The starting design was a 63-residue minibinder aimed at a Streptomyces protein of peptidase inhibitor family I36.

Target (possibly one domain of the protein): MRKLATGIAATALVAGFAVGTSGGASAAPATPAAPQYQSCVSGYYCVWTFDSYTGTRYKFQYSNPDWSQTSQAGAYHNDQSSWNSGTSGMGVYLIGDGGRILGCLPDGHGWWHHNPANRGEGNQWTWAC

Starting binder: QQKVILSEEEKKELEKLAEKLFKKYFPIGDFKALARELAERVKNPDVRGKLIEYLHKRWKKAQ

Predicted complex (target, then binder):
């Protein structure tokens, strides 16, 4: 995105800012409650046991063809939402039964509701998303 | 993160189930089959996740 803003873009934003800044000392805006996916540690693919990034969180830094063989085996067939907090720009394949790719999740994105739910067996980092 | 609160009766039933599934699948060597059956029988996702993690640790120690 290029409109970074510098954007300067700004223009509509500037109008808003001008009002705010000319009003005196500006307190930092109240931070809204962080979405649950923000608990996903940078560099990880996170999987939750309930929709909308709630419930027990599991996290995977590396590709794992079989979650049931890891200390986070609780994720196996127990995935209802997930988020890609990777730092490399890679997407994540959600791997299901028989090595089947269930979906391809781009960096910085999430699935608030897996469909189908609870079929995940592994994850694989990929440039293909 | 949600916390799961179980009554003593629920804990005892889950312990019985965990023991039954361990005895069934450990001699066969098929932890995935254990995990699949547990997922079908325990409806609460957080409870089944914690149970599968417990059984995974026990499985590794018993090997």
């Amino acid at each position: 995105m290029r409109k970074l803003a510098t954007g300067i873009a700004a223009t509509a934003l500037v109008a808003g800012f001008a009002v705010g800044t000319s009003g005196g000392a500006s307190a930092a805006p109240a931070t809204p409650a962080a979405p649950q996916y923000q608990s996903c540690v940078s560099g990880y693919y996170c999987v939750w046991t309930f929709d909308s990034y709630t419930g027990t969180r599991y996290k995977f830094q590396y590709s794992n063809p079989d979650w049931s063989q890891t200390s986070q085996a609780g994720a196996y067939h127990n995935d209802q939402s997930s988020w890609n907090s990777g730092t490399s720009g890679m997407g994540v394949y959600l791997i299901g039964d028989g090595g089947r790719i269930l979906g391809c999740l781009p960096d910085g994105h999430g699935w608030w509701h897996h469909n189908p739910a609870n079929r995940g067996e592994g994850n694989q980092w990929t440039w293909a998303c | 993160q949600q916390k799961v609160i179980l009554s003593e009766e629920e804990k005892k039933e889950l312990e019985k189930l965990a023991e039954k599934l361990f005895k069934k699948y450990f001699p066969i060597g098929d932890f995935k089959a254990l995990a699949r059956e547990l997922a079908e029988r325990v409806k609460n996702p957080d409870v089944r996740g914690k149970l599968i993690e417990y059984l995974h640790k026990r499985w590794k120690k018993a090997q």

The binder lay with helices 2 and 3 against a surface made mostly of loops. Helix 2 presented F31, K32, A35 and R36 to the region around the target's D66, S68, Y76 and H77. Helix 3 ran from P45 and D46, beside the target's T49 and N78, past the target's Y58 and its helical A73 and G74, to H56, beside target T70. Every structure here, and every gain or loss in binding, is a computed estimate rather than a measurement.

## Mutant 1: H56K

The binder's H56, on helix 3, hydrogen-bonded to the backbone of target S68 and T70 and packed against Q69, T70 and A73. Following H56K, the binder was predicted to bind less tightly. It had no reliable pose. A flexible lysine probably could not match a compact ring that both packs and hydrogen-bonds.

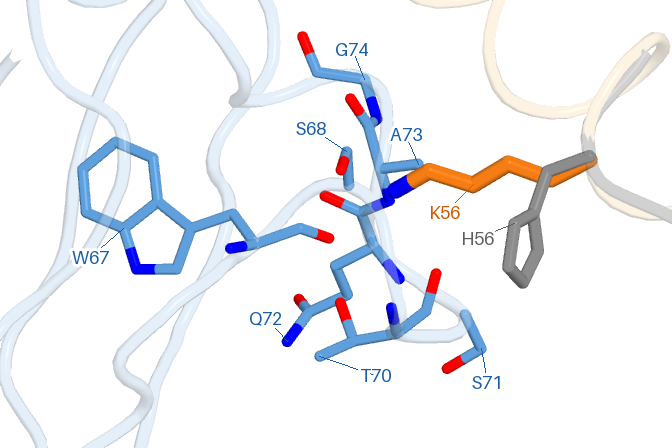
H56K overlaid on the earlier pose near target S68, T70 and A73, with the old side chain gray, the new one orange and target residues blue. Dashes in these pictures mark polar contacts in a single prediction; the text counts only contacts that most of the models share.

## Mutant 2: P45N and D46N

Early in helix 3, P45 rested on target T49 and F50, its backbone hydrogen-bonding to N78, while D46 hydrogen-bonded to T49 and T56. As a result of P45N and D46N, predicted affinity was lost. The complex could not be modelled with confidence, and the blame could not be divided between the mutations. The starting design stayed the working design.

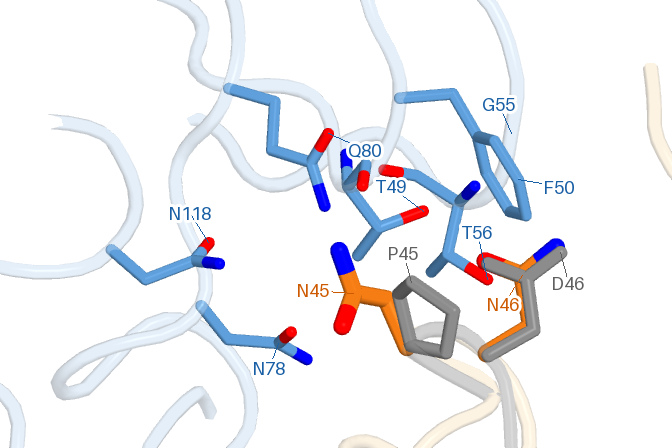
P45N and D46N overlaid on the earlier pose, with target T49, F50, T56 and N78.

## Mutant 3: K32F

K32, on helix 2, formed salt bridges with target D66 and E121 and leaned on Y76. The takeaway for K32F was that modelled binding deteriorated. No dependable pose emerged. Phenylalanine can pack against tyrosine, but it offers nothing to acidic neighbours, so the missing charge was the likely cost.

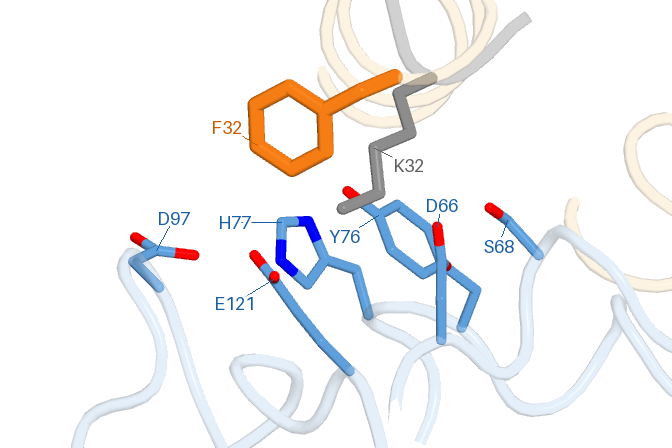
K32F with target D66, Y76 and E121.

## Mutant 4: I52M

I52, on helix 3, packed against target A73 and G74. When the binder took on I52M, its predicted engagement with the target was enhanced. The pose shifted, M52 touched A73 and Y76, and the binder's E53 left G74. A longer, unbranched side chain may have settled more easily over these small residues. This became the working design.

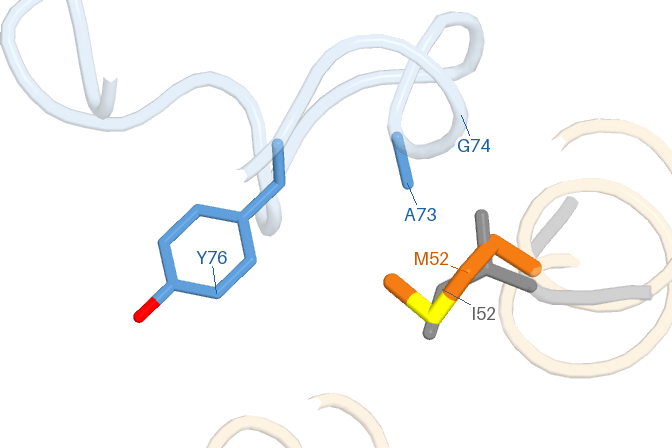
I52M with target A73, G74 and Y76.

## Mutant 5: K32N and E53L

In the working design, K32 paired with target D66 and packed on Y76, while E53, on helix 3, both packed against and hydrogen-bonded to target Y58. What K32N and E53L did was lower predicted affinity sharply. The binder's placement became uncertain. The pair removed a salt bridge and a hydrogen bond at once, and either loss could have mattered.

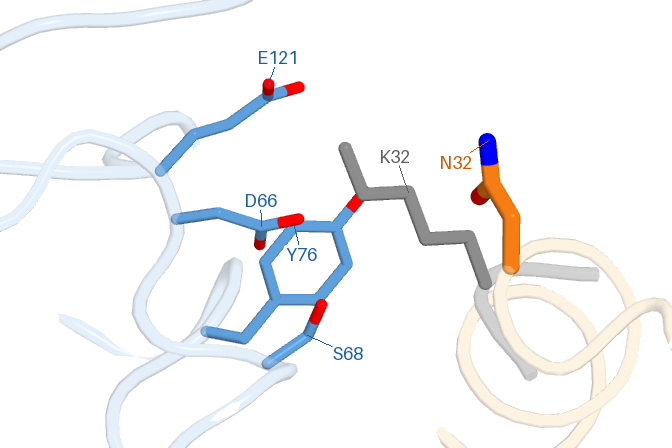
K32N overlaid on the earlier pose, with target D66, Y76 and E121.

## Mutant 6: E53I

Here E53, the partner of Y58 on a target strand, changed alone. The modelled interaction between the target and the E53I variant suffered. I53 still packed on Y58 but could not hydrogen-bond, which suggested that nonpolar contact supplied only part of what glutamate offered.

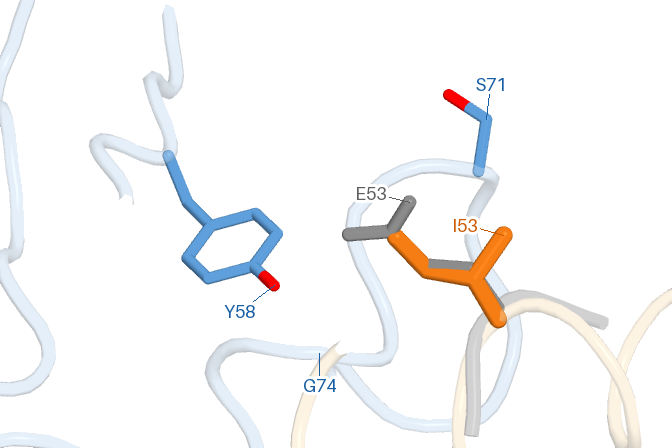
E53I with target Y58, S71 and G74.

## Mutant 7: P45L

P45 sat against the target loop carrying T49 and F50, with its backbone bonded to N78. Following P45L, the binder was expected to bind far less tightly. No trustworthy pose was found. Leucine may have been too bulky for this corner, and it also gave up proline's rigidity.

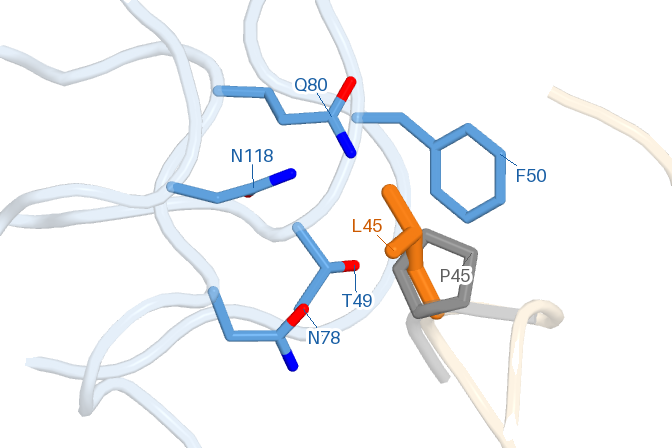
P45L overlaid on the earlier pose, with target T49, F50 and N78.

## Mutant 8: E53L

E53, with its hydrogen bond and packing to target Y58, was next replaced by leucine alone. As a result of E53L, much of the predicted affinity was lost. The pose was unreliable, so this mutation could account for mutant 5 without K32N. The missing hydrogen bond probably contributed, though the contacts did not explain why leucine fared worse than isoleucine.

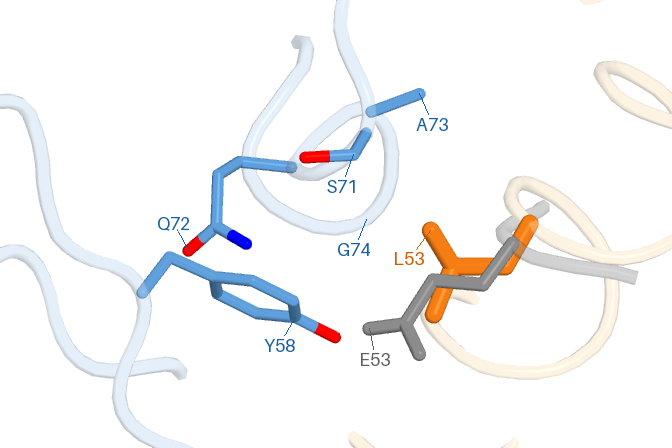
E53L with target Y58, A73 and G74.

## Mutant 9: F31G and H56S

F31, on helix 2, packed on target S68, while H56 lay against Q69, T70 and A73 and bonded to the T70 backbone. The takeaway for F31G and H56S was that computed binding deteriorated. G31 made no lasting contact, and S56 hydrogen-bonded to the S68 backbone without the ring's packing. The pose moved, and the binder's K32 lost D66 and Y76. Shrinking both side chains probably left this end poorly supported.

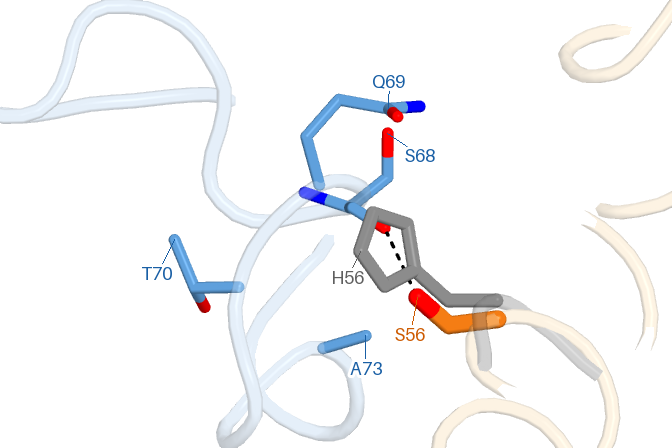
H56S with target S68, Q69, T70 and A73, the old binder overlaid on the new pose.

## Mutant 10: Q2E and F31M

Q2, in a loop near the binder's N-terminus, only grazed target G55, and F31 rested on S68. With Q2E and F31M, the binder's predicted engagement was severely impaired. It lacked a credible pose. Losing the aromatic ring was a plausible cause, but the added negative charge could not be ruled out.

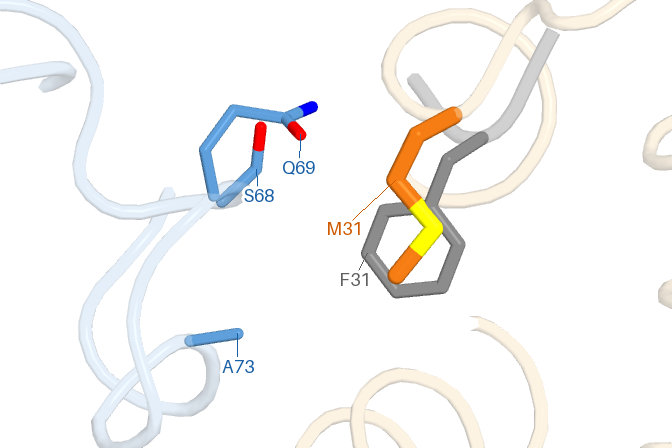
F31M with target S68, Q69 and A73.

## Mutant 11: P45N

P45 touched target T49 and F50 but could hydrogen-bond to N78 only through its backbone. What P45N did was raise predicted affinity greatly. N45 kept those contacts, packed on N78, and added hydrogen bonds to the T49 backbone and to N78 and N118. A short amide, able to donate and accept, apparently suited this polar corner.

This became the working design. In hindsight it cast suspicion on D46N in mutant 2, although that mutant also lacked M52.

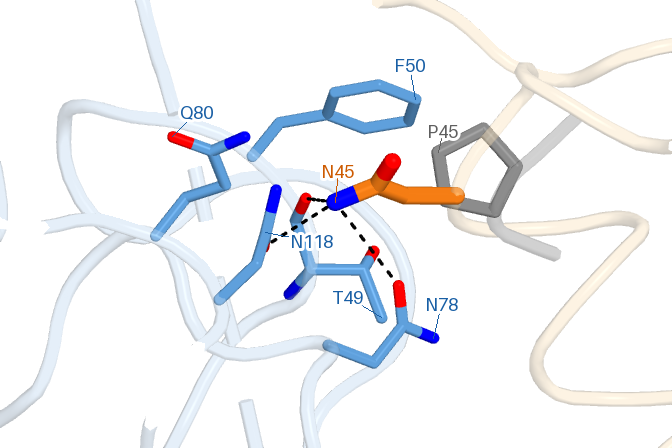
P45N with target T49, F50, N78 and N118.

## Mutant 12: K43P and R48K

K43, in the loop before helix 3, had no consistent target contact, while R48, within that helix, hydrogen-bonded to target N78. The modelled interaction between the target and the K43P and R48K variant benefited. P43 stayed off the target, and K48 bonded to the H77 backbone and packed on N78.

The pose also shifted. The binder's K32 traded its D66 salt bridge for one with E121 while packing on D66, A39 reached target H77, and D46 lost its hydrogen bond to T49 and its contact with G55. Lysine may have fitted better, or proline may have stiffened the loop. Both were carried into the working design.

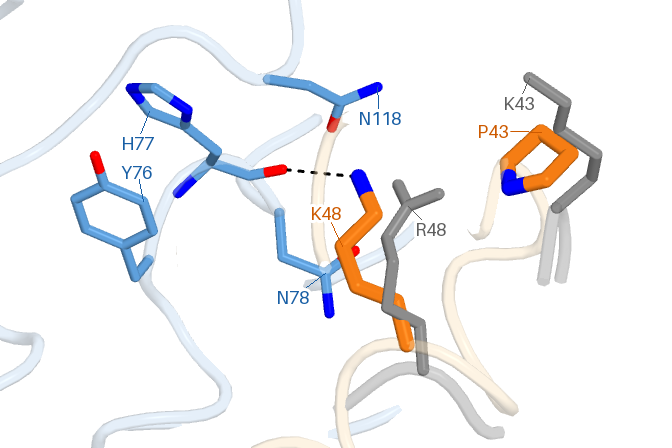
R48K and K43P with target Y76, H77 and N78.

## Mutant 13: N45D

N45 was now hydrogen-bonding to target N78, Q80, N118 and the T49 backbone. Following N45D, the binder was predicted to bind much less tightly. No convincing pose remained. Aspartate has nearly the same shape, so the likely trouble was swapping a hydrogen-bond donor for a partly buried negative charge.

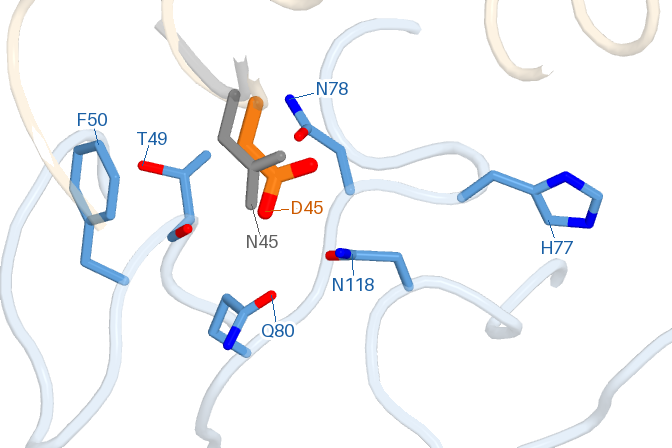
N45D overlaid on the earlier pose, with target T49, N78, Q80 and N118.

## Mutant 14: K32Y and M52V

K32 packed on target D66 and Y76 and paired with E121, while M52 covered A73 and G74. As a result of K32Y and M52V, computed affinity fell steeply. The binder could not be placed confidently. Losing the charge echoed K32F, and valine is short and branched, but neither mutation was tested separately.

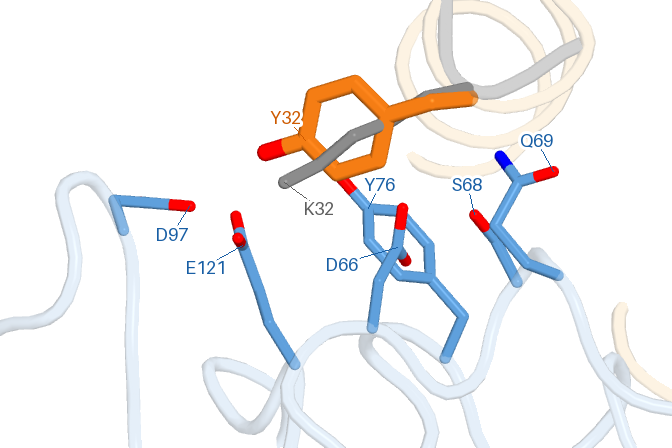
K32Y overlaid on the earlier pose, with target D66, Y76 and E121.

## Mutant 15: A35L and K48H

A35, on helix 2, sat against target Y76, and K48 bonded to the H77 backbone beside N78. The takeaway for A35L and K48H was that predicted binding deteriorated badly. There was no dependable pose to inspect. Leucine may have crowded Y76, histidine may have fallen short of H77, or both.

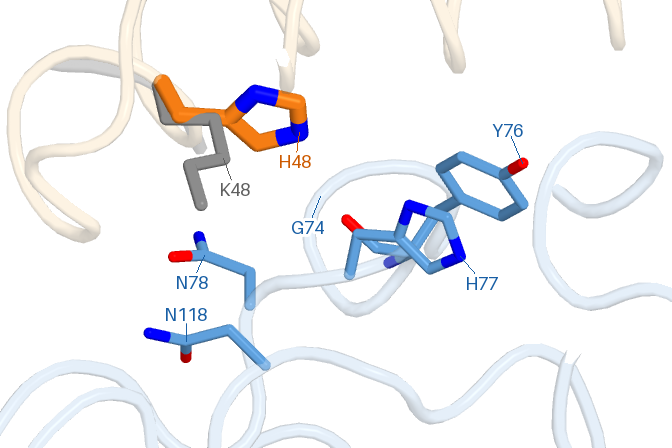
K48H overlaid on the earlier pose, with target Y76, H77 and N78.

## Mutant 16: N45P

This mutation put the original proline in place of N45, whose amide linked target T49, N78, Q80 and N118. With N45P, the binder's expected engagement was impaired. P45 retained the packing on T49 and F50 and the backbone bond to N78, pointing to the amide's extra contacts as asparagine's likely advantage.

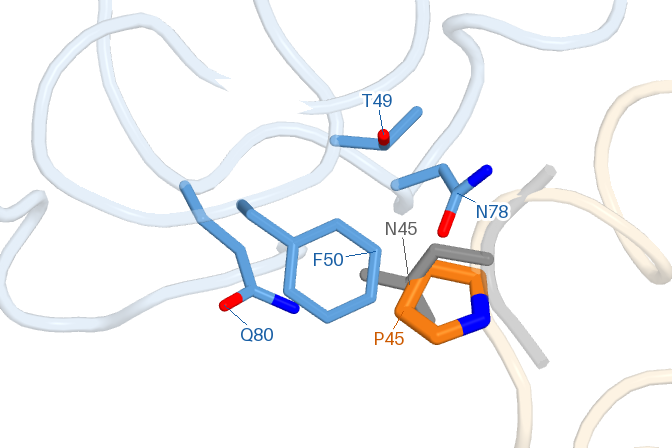
N45P with target T49, F50 and N78, the old binder overlaid on the new pose.

## Mutant 17: N45L

Besides hydrogen-bonding, N45 packed against target T49, F50 and N78. What N45L did was lower predicted affinity drastically. As with P45L, the pose was uncertain. Leucine branches like asparagine but is bulkier and nonpolar, and probably left the surrounding polar groups without partners.

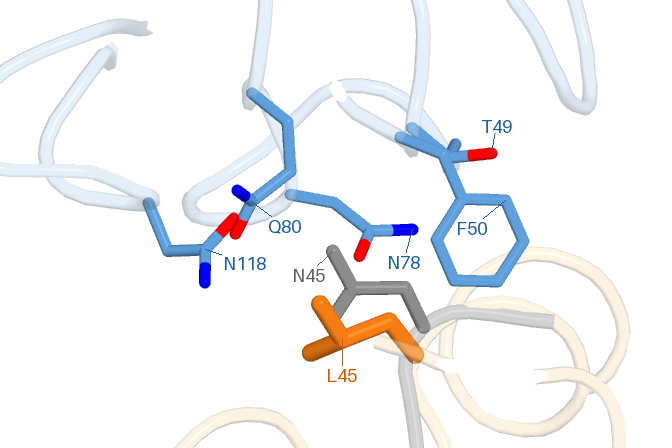
N45L overlaid on the earlier pose, with target T49, F50, N78 and N118.

## Mutant 18: H56E

H56 still bonded to the backbone of target T70 and packed on T70 and A73. The computed interaction between the target and the H56E variant suffered heavily. The pose shifted, and E56 touched only A73. Glutamate lacks both the ring and a side-chain donor for backbone carbonyls, which may explain why it lost T70.

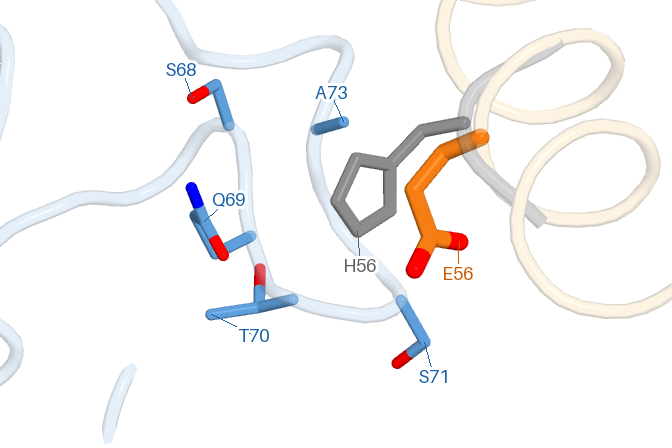
H56E with target T70 and A73, the old binder overlaid on the new pose.

## Mutant 19: N45Q and G49Q

N45 sat among target T49, N78, Q80 and N118, while the binder's G49, a turn along helix 3, just brushed target Y58, G74 and N78. Following N45Q and G49Q, the binder was predicted to bind far less tightly. No reliable pose was obtained. The longer amide may have overshot its partners, or a side chain at binder position 49 may not have fitted.

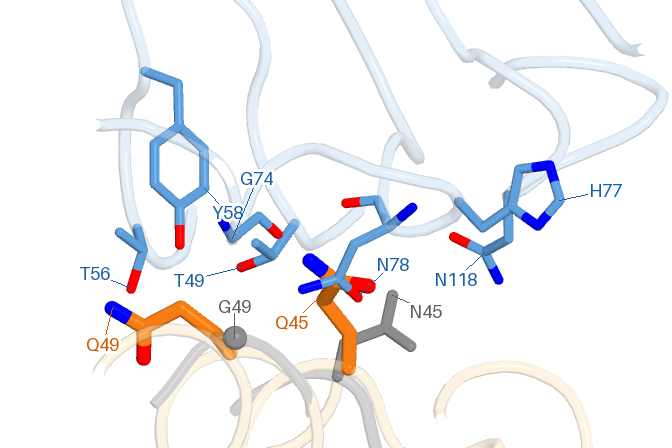
N45Q and G49Q overlaid on the earlier pose, with target T49, Y58, G74 and N78.

## What the predictions favor

The best design was mutant 12, carrying K43P, P45N, R48K and I52M. It had a confidently modelled interface and was predicted to bind far better than the start.

Final binder: QQKVILSEEEKKELEKLAEKLFKKYFPIGDFKALARELAERVPNNDVKGKLMEYLHKRWKKAQ

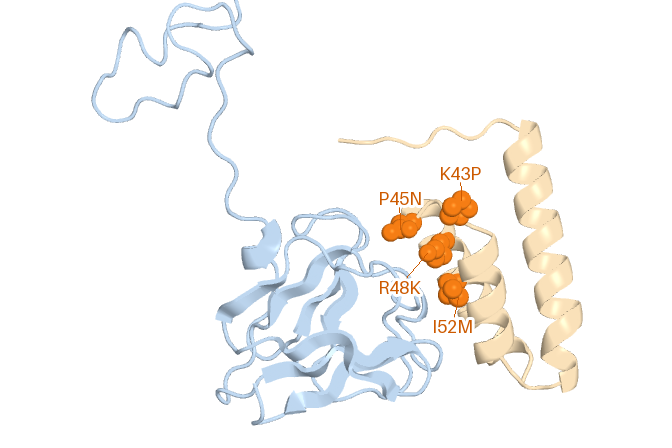
The whole final complex, with the target pale blue, the binder pale orange and side chains that differ from the start as orange spheres.

On binder helix 3, the predictions favor asparagine at 45, a short, neutral donor and acceptor for the target's T49, N78, Q80 and N118. They also favor methionine at 52 over target A73 and G74, glutamate at 53 to hydrogen-bond with Y58, and histidine at 56 to pack and bond at the T70 loop. On helix 2, they favor lysine at 32, beside the target's acidic D66 and E121.

Support is thinner for F31, A35, P43, D46, K48 and G49 in the binder, since these were only varied alongside other mutations, but keeping them is the cautious choice.

The substitutions to avoid, by these predictions, are aspartate or leucine at 45, an aromatic in place of the charge at 32, branched hydrophobics at 53, and lysine or glutamate at 56. Overall, the models favor well-fitted polar side chains along this target's loops, with a flexible nonpolar one over its small helical patch.